The target was a PPC domain-containing protein from the FCB group, possibly a single domain of it: MYSYKKIGNRFIVSLKNGTEIVKALQHFCKEMNIRSGIIAGIGSIDEIRLRFFNAKTKQYSSQQFQEQMEIANLMGNISTYNKDIYLHIHITLGRSDYSAIAGHLLSATISGTGEFLVEDFDADMMRYYNSELGVNYYDFE

The starting design was a 76-residue minibinder: DEDDPNYISVEEAVEVAKEVLELMRFDMGANVDKLEAEAERDGDSVVVVIEDGDGDTFTAIVSKDNGQYFSIIKKN

Predicted complex (target, then binder):
């Protein structure tokens, strides 16, 4: 669950302990009718799944980590794909020994609190899937 | 061995493979409304073949080593 404060086209969103970040922010964007924009945030998590795309083999891989880590940097954008809200988010996490891991965020669970800025561009921003590249992408032409 | 903390059952592996494909549906271009899966064990890993609602197939390799490793490739 979350609480928020709206300031113009910007929102400060506070995610509560035990909340899954991507699901919560996607639900928030749907409820606020945010179809494009940016997300930035910091916080603490105790579970995360990251993924990696190998462009040569077109293989995706993913790994789950179950440990408490600090969100040193979360940055992403909001767009639409097949009329659904898509959050494209990358994250950098600090471990207890201060080493870092980073990647494309699939899911992460808040342990303590998470603090996010969401800016609504108030526009449609669509992505398309390219089966030859194996990715979705922006196409403005 | 079911007592091994790194052991993953075939049933758990199918569940993980479907869940991760759903999380990656935009990345993979997958139609996750209807997923059909077949799986078989390959040593400490489980190979899961998933067919989506559009008839595309995906092969996932699931293991529980180092925090539940997962890999997937679109075969179509």
């Amino acid at each position: 669950m979350y609480s928020y404060k709206k300031i113009g086209n910007r929102f400060i969103v506070s995610l509560k302990n035990g909340t899954e970040i991507v699901k919560a922010l996607q639900h928030f964007c749907k409820e606020m009718n945010i179809r494009s924009g940016i997300i930035a945030g910091i916080g603490s998590i105790d579970e995360i799944r990251l993924r990696f795309f190998n462009a040569k083999t077109k293989q995706y891989s993913s790994q789950q980590f179950q440990e408490q880590m600090e969100i040193a940097n979360l940055m992403g954008n909001i767009s639409t794909y097949n009329k659904d809200i898509y959050l494209h988010i990358h994250i950098t996490l600090g471990r207890s020994d201060y080493s870092a891991i980073a990647g494309h965020l699939l899911s992460a669970t808040i342990s303590g609190t998470g603090e996010f800025l969401v800016e609504d561009f108030d526009a449609d921003m669509m992505r398309y899937y390219n089966s030859e590249l194996g990715v979705n992408y922006y196409d403005f032409e | 061995d079911e007592d091994d903390p790194n052991y993953i059952s075939v049933e758990e592996a199918v569940e993980v493979a479907k869940e991760v494909l759903e999380l990656m549906r935009f990345d993979m271009g997958a139609n996750v409304d209807k997923l059909e899966a077949e799986a078989e064990r390959d040593g400490d890993s489980v190979v899961v073949v998933i067919e989506d609602g559009d008839g595309d197939t995906f092969t996932a390799i699931v293991s529980k080593d180092n925090g539940q490793y997962f890999s997937i490739i679109k075969k179509n």

The site lay mainly on the target's strands. The binder's first helix covered the target's Tyr60 and Leu106, reached the aromatic Tyr81 and Tyr86, and formed salt bridges with Arg51 and Asp84. Alongside it, the binder's fourth strand paired with the target's backbone at Tyr60 and Ser62. All structures and outcomes here are model predictions, and none was checked by experiment.

## Step 1: Phe26Tyr/Ile72Thr

In the starting design, which was the first running best, the binder's Phe26 packed against the target's Tyr81, Asp84 and Tyr86, while Ile72 paired with the backbone of the target's Tyr60. Mutating both was predicted to be tolerated, without benefit, and the running best stood. Tyr26 kept the ring contacts and added a hydrogen bond to Asp84; Thr72 lost the pairing and lay against the target's Gln59 and Ser61. A gain and a loss may have cancelled.

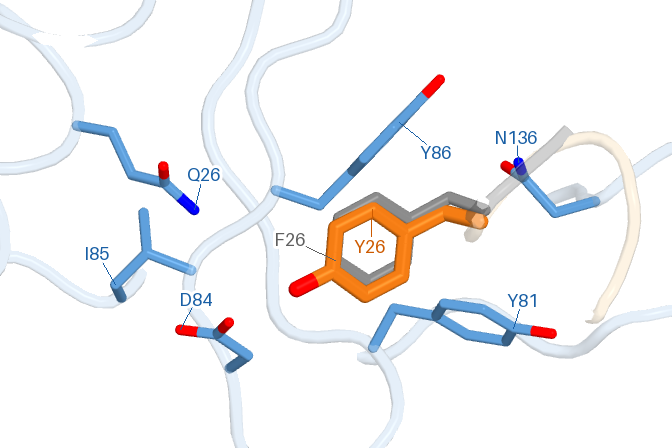
Phe26Tyr near the target's Tyr81, Asp84 and Tyr86, with the old side chain gray, the new one orange and target residues blue. Throughout, dashed lines are the polar contacts of just the one model drawn; a bond that most other predictions lack is treated as absent in the text.

## Step 2: Met24Ile

The binder's helical Met24 rested on the target's Tyr60 and Leu106. With isoleucine there, computed binding went down, and the mutation was dropped. The complex could not be modelled with confidence, but isoleucine branches close to the backbone and may fit less well than flexible methionine.

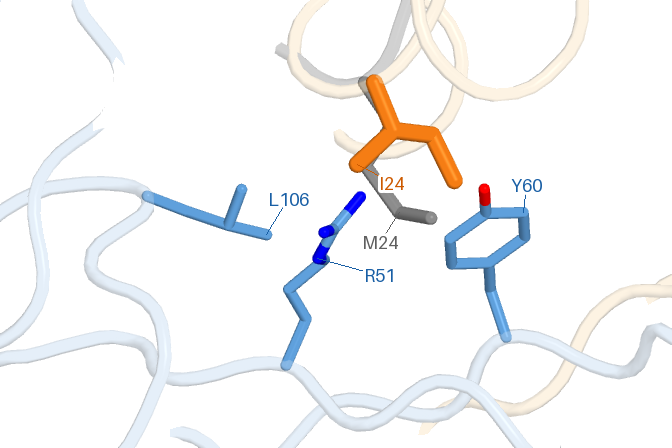
Met24Ile with the target's Arg51, Tyr60 and Leu106.

## Step 3: Met24Tyr

Tyrosine next replaced the same methionine over the target's Tyr60 and Leu106. This was predicted to be severely damaging and was discarded. No reliable structure emerged; a rigid ring was perhaps too bulky for the space.

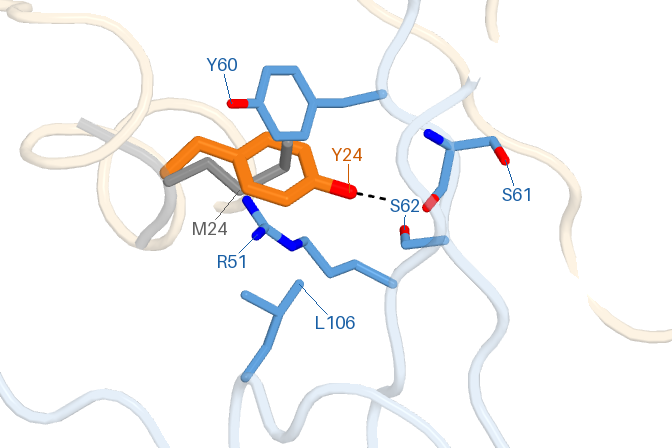
Met24Tyr among the target's Arg51, Tyr60, Ser62 and Leu106.

## Step 4: Val20Glu/Asp27Tyr

The binder's Val20 touched the target's Arg49. Asp27 formed a salt bridge with the target's Arg51 and hydrogen bonds with Tyr60 and Tyr86. Computed binding fell sharply, so neither mutation was kept. The placement of the binder became uncertain. Removing the charge that faced Arg51 was a plausible cause, although Glu20 could also have contributed.

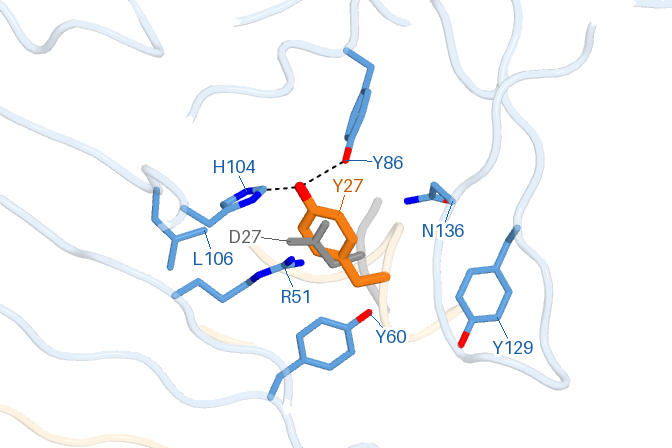
Asp27Tyr with the target's Arg51, Tyr60, Tyr86 and neighbors.

## Step 5: Leu23Trp

Leu23, on the binder's helix, made a hydrophobic contact with the target's Leu106. Tryptophan was predicted to be damaging, and leucine stayed. Without a dependable model of the complex, crowding by the large indole ring was only a guess.

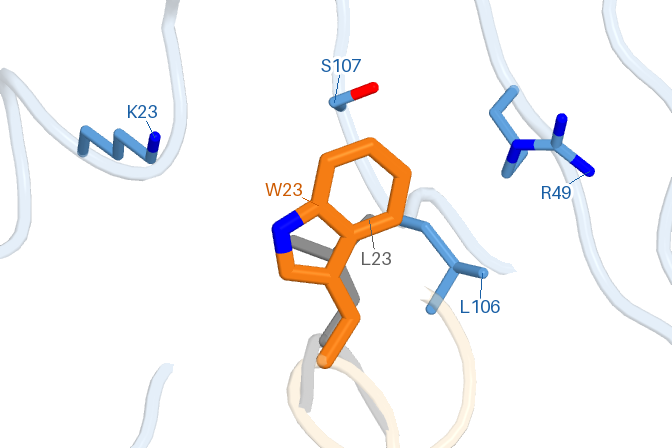
Leu23Trp near the target's Arg49, Leu106 and Ser107.

## Step 6: Gly67Asn

Gly67, in the loop before the binder's fourth strand, only grazed the target's Gln64. Computed binding went up substantially, and the mutant became the running best. Asn67 itself merely brushed the target's Gln64 and Gln66, but its neighbor Gln68 now packed on the target's Phe65 and hydrogen-bonded to the backbone of Gln66. The binder's Glu19 also gained a salt bridge with the target's Arg49, as Val20 eased away from it. The benefit probably came indirectly, through a resettling of the binder on the site.

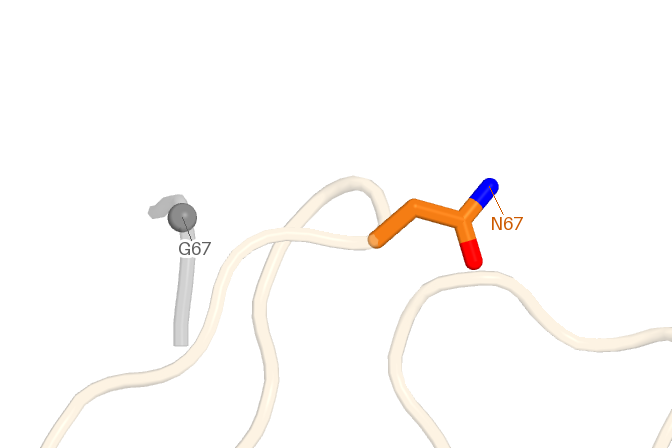
Gly67Asn, with the old binder overlaid on the new pose and no target residue near enough to draw.

## Step 7: Gln68Gly

The binder's Gln68 lay against the target's Gln64, Phe65 and Gln66, with a hydrogen bond to the last. Removing its side chain was predicted to be advantageous, and Gly68 joined Asn67 in the running best. Glycine made little contact, but the binder's Asp65 now hydrogen-bonded to the target's Gln63, Asn67 packed on the target's Phe65, and Leu23 reached the target's Ser107. The binder's Ile73 lost its packing on the target's Tyr60. Glycine's small size and backbone freedom may have let the turn sit more favorably.

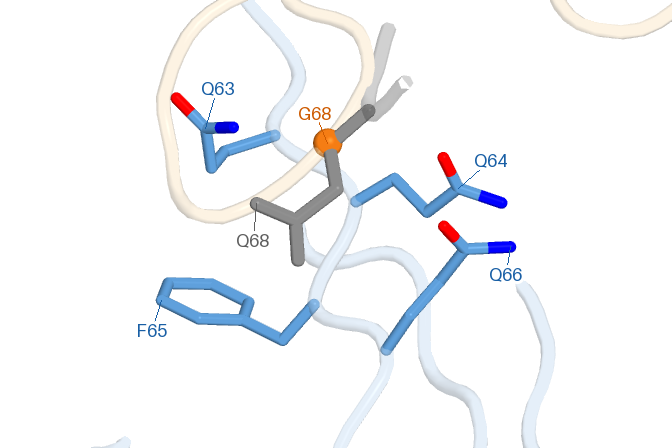
Gln68Gly beside the target's Gln63, Gln64, Phe65 and Gln66.

## Step 8: Met24Leu/Asp65Ile

The binder's Met24 sat on the target's Tyr60 and Leu106, and Asp65 was hydrogen-bonded to the target's Gln63. Computed binding dropped, and the pair was set aside. Leu24 kept methionine's partners and added the target's Arg51, whereas Ile65 could not make the hydrogen bond, and the binder's Asn67 left the target's Phe65. That pointed toward position 65, without clearing the leucine.

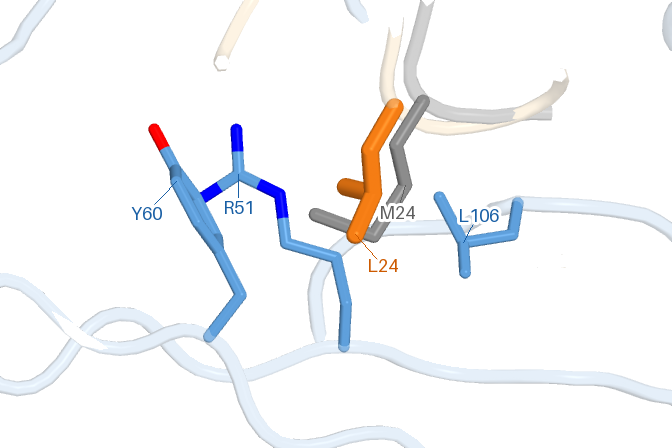
Met24Leu with the target's Arg51, Tyr60 and Leu106.

## Step 9: Met24Trp/Phe70His

These mutations replaced the binder's Met24, over the target's Tyr60 and Leu106, and Phe70, against the target's Ser61 and Gln63. Together they were predicted to be highly damaging and were rejected. Trp24 touched the target's Arg51, Tyr60 and Leu106, and His70 hydrogen-bonded to Ser62 and Gln63. However, the binder's Arg25 lost its salt bridge to the target's Asp84, and Phe26 its backbone bond to the target's Asn136. Tryptophan may have displaced the helix, though histidine's share was unknown.

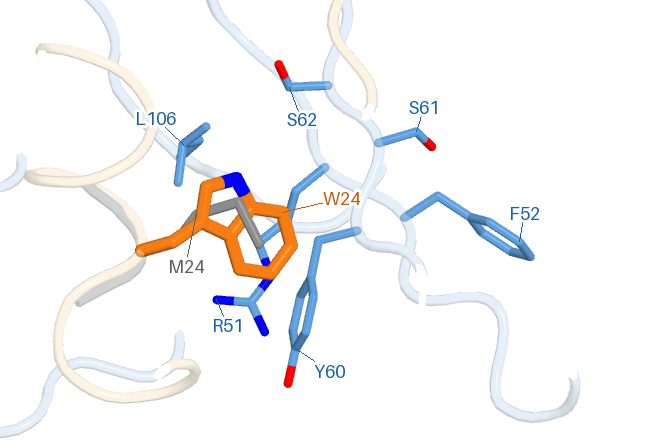
Met24Trp among the target's Arg51, Phe52, Tyr60 and Leu106.

## Step 10: Ile73Val

In the running best, the binder's Ile73 was paired with the backbone of the target's Tyr60. Shortening it by one carbon sent computed binding steeply down, so isoleucine remained. Val73 only skimmed the target's Lys58, and the binder's Phe70 paired with the target's Ser62, as it had at the start. The strand had apparently slipped by one residue, though the contacts did not show why so small a mutation would move it.

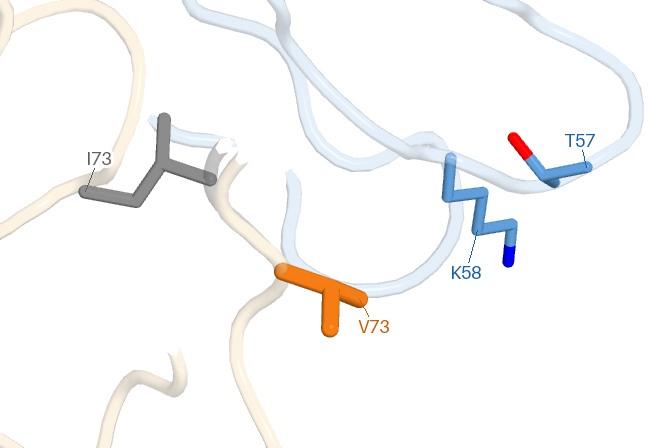
Ile73Val near the target's Thr57 and Lys58, with the old binder overlaid on the new pose.

## Step 11: Gly68Tyr/Ile73His

The binder's Gly68 lightly touched the target's Gln63 and Gln64, while Ile73 paired with the target's Tyr60. The combination was predicted to be very damaging and went no further. Tyr68 packed on Gln64, and His73 hydrogen-bonded to the target's Gln59. The binder's Tyr69 lost its pairing with Gln64, and Phe70 again paired with the target's Ser62, suggesting another slip that either mutation could have caused.

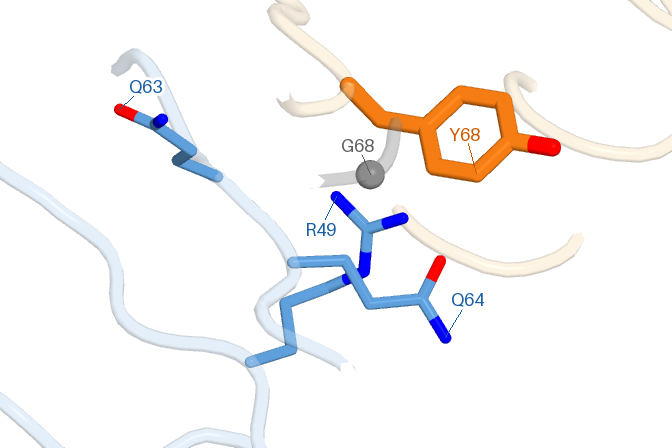
Gly68Tyr with the target's Arg49, Gln63 and Gln64.

## Step 12: Val20Ala/Met24Ala

The binder's Val20 had only marginal contact with the target's Arg49 and Ser62, while Met24 covered Tyr60 and Leu106. With both cut to alanine, computed binding went far down, and the running best was unchanged. Ala20 just reached Ser62, and Ala24 just reached the target's Arg51. Lost hydrophobic packing was the likely cost, although the mutations were not separated.

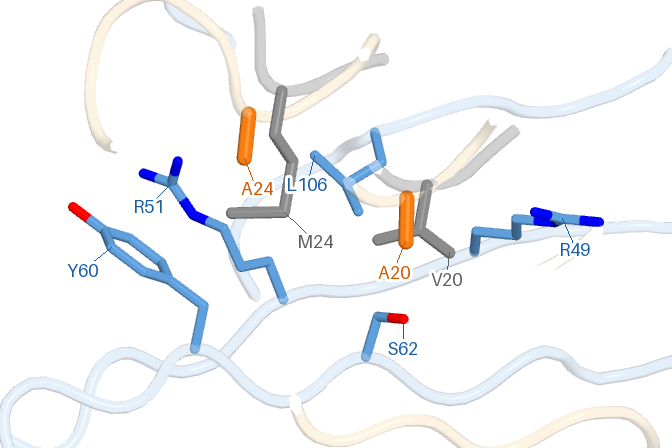
Met24Ala and Val20Ala facing the target's Arg49, Tyr60, Ser62 and Leu106.

## Step 13: Val20His

Histidine took the place of the binder's Val20, at the fringe of the target's Arg49 and Ser62. The predicted damage was large, and valine was retained. His20 packed on and hydrogen-bonded to Ser62, but the binder's Leu23 left the target's Ser107, and Tyr69 lost a backbone hydrogen bond to the target's Gln64. The larger polar ring probably disturbed the seating of both helix and strand.

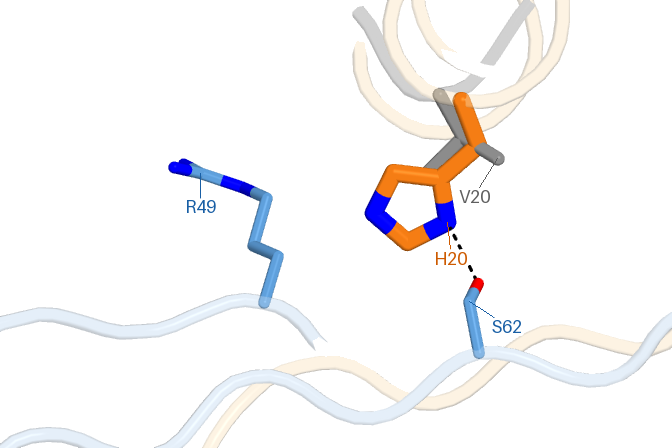
Val20His with the target's Arg49 and Ser62.

## Step 14: Asp65Glu

This mutation lengthened the binder's Asp65, the hydrogen-bond partner of the target's Gln63, while keeping its charge. Computed binding declined, and it was not adopted. Glu65 lost the bond, and the binder's Asn67 and Leu23 lost the target's Phe65 and Ser107, respectively. Side-chain length seemed to matter here.

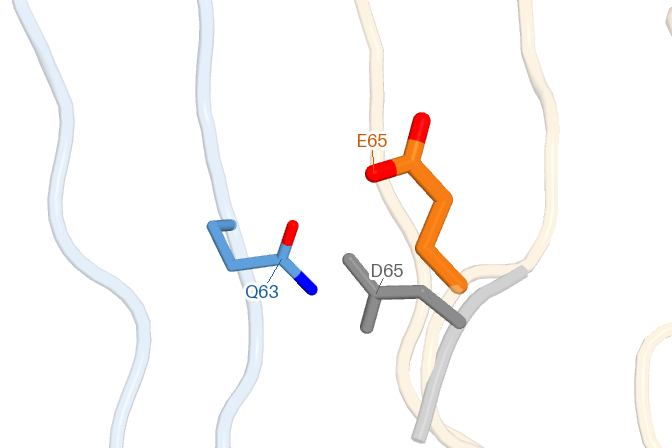
Asp65Glu beside the target's Gln63.

## Step 15: Met24Trp/Gly68Asn

The residues replaced were the binder's Met24, on the target's Tyr60 and Leu106, and Gly68, near the target's Gln63 and Gln64. The pair was predicted to be strongly damaging and was abandoned. The modelled complex was too uncertain to interpret, though both mutations added bulk where earlier enlargements had fared poorly.

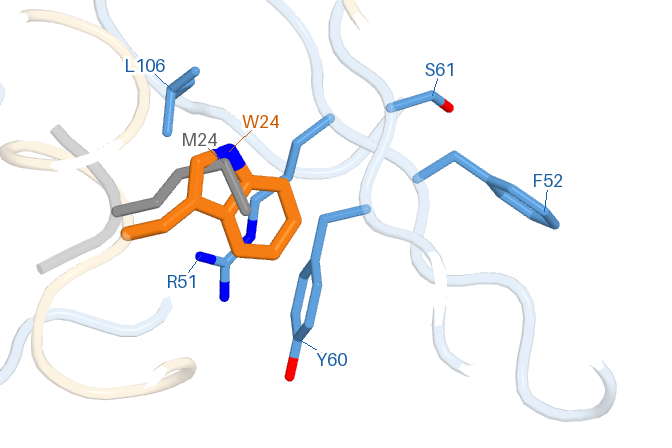
Met24Trp with the target's Arg51, Tyr60, Ser61 and Leu106.

## Step 16: Asp65Asn/Ser71Thr

The binder's Asp65 hydrogen-bonded to the target's Gln63, and Ser71 held the target's Ser62 through backbone pairing and a further hydrogen bond. Computed binding went up, and both mutations entered the running best. Asn65 preserved the bond to Gln63, Thr71 kept only the pairing, and the binder's Ile73 packed on the target's Tyr60 again. Asparagine retains aspartate's reach and threonine favors strands, so either could have helped.

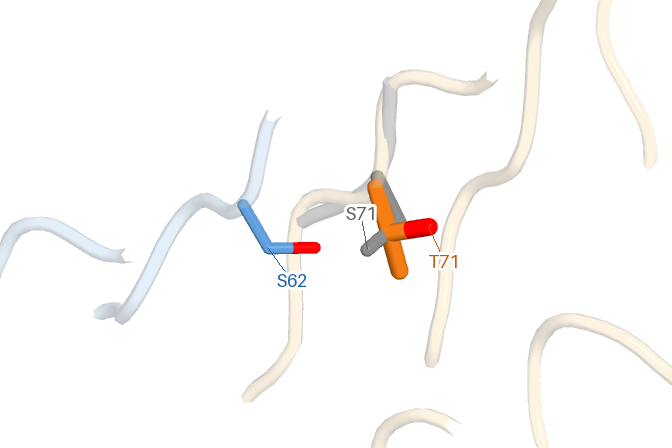
Ser71Thr opposite the target's Ser62.

## Step 17: Thr71Val

Valine has the shape of threonine without the hydroxyl, and here it replaced the binder's Thr71, paired with the target's Ser62. The swap was predicted to be tolerated, leaving binding about level, and Thr71 stayed. Val71 made the same backbone pairing, which suggested that the hydroxyl was dispensable.

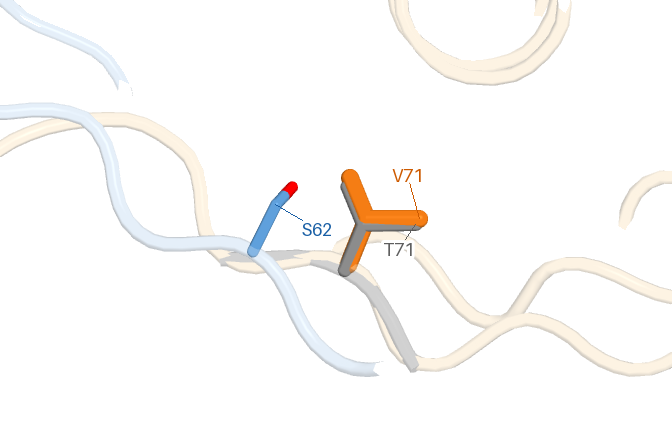
Thr71Val opposite the target's Ser62.

## Step 18: Val20Ser/Met24Lys

Polar residues replaced the binder's Val20, near the target's Arg49 and Ser62, and Met24, on Tyr60 and Leu106. Computed binding plunged, and both were discarded. Ser20 hardly reached Ser62, while Lys24 kept methionine's partners and hydrogen-bonded to Ser62. Placing a positive charge on a hydrophobic patch near arginines was probably costly, and losing valine may have added to it.

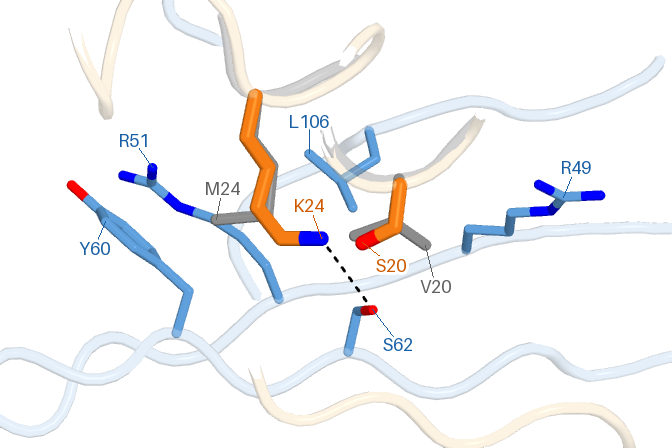
Met24Lys and Val20Ser with the target's Arg49, Arg51, Tyr60 and Leu106.

## Step 19: Gly68Ala

The backbone of the binder's Gly68 was by now hydrogen-bonded to the target's Gln63. Adding a methyl group was predicted to be damaging, so glycine remained. Ala68 packed on the target's Gln64, but the binder's Asn65 lost Gln63, and Asn67 lost its packing on the target's Phe65 and its pairing with Gln66. Even a minimal side chain appeared to distort the turn.

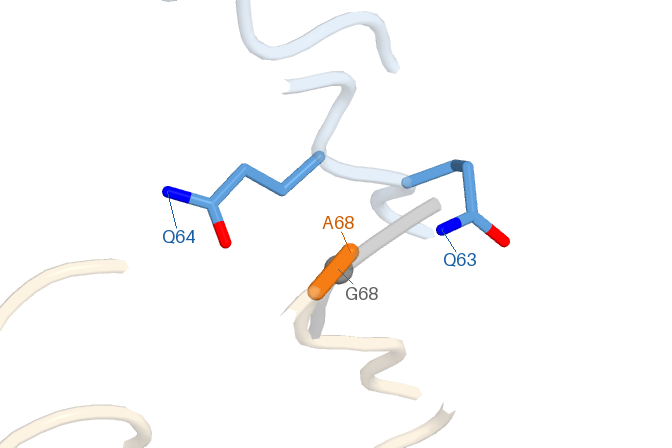
Gly68Ala beside the target's Gln63 and Gln64.

## The final design

The best design overall came from step 16 and carried Asp65Asn/Gly67Asn/Gln68Gly/Ser71Thr: DEDDPNYISVEEAVEVAKEVLELMRFDMGANVDKLEAEAERDGDSVVVVIEDGDGDTFTAIVSKNNNGYFTIIKKN

Its computed binding was far above that of the start, and its interface was modelled with confidence. All the retained mutations lay in or beside the turn leading into the fourth strand. That strand had shifted by one residue, so that Thr71 and Ile73 paired with the target's Ser62 and Tyr60.

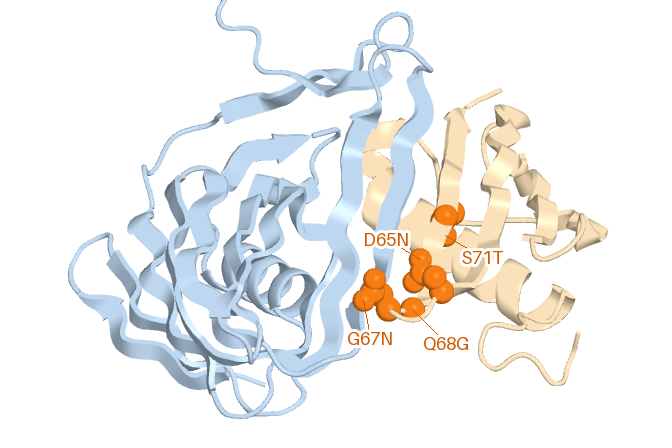
The final complex, with the target pale blue, the binder pale orange and the side chains that differ from the start as orange spheres.

## What the target wanted

On the binder's helix, the predictions favored moderately sized hydrophobic residues: Val20, and Leu23 and Met24 over the target's Leu106 and Tyr60. No design that replaced Met24 matched the running best. The models also retained an aromatic ring at binder position 26, against the target's Tyr81 and Tyr86, and complementary charges at Glu19, Arg25 and Asp27, facing the target's Arg49, Asp84 and Arg51. Those charges were never tested singly.

Along the strand, the predictions favored backbone pairing with the target's Tyr60, Ser62, Gln64 and Gln66. That arrangement went with a short hydrogen-bonding side chain at binder position 65, asparagine at 67, glycine at 68, threonine or valine at 71, and isoleucine at 73. They argued against large rings at 20, 23 or 24, a longer side chain at 65, any side chain tried at 68, and shortening Ile73. A new local contact seldom raised computed binding when the surrounding helix or strand contacts were lost.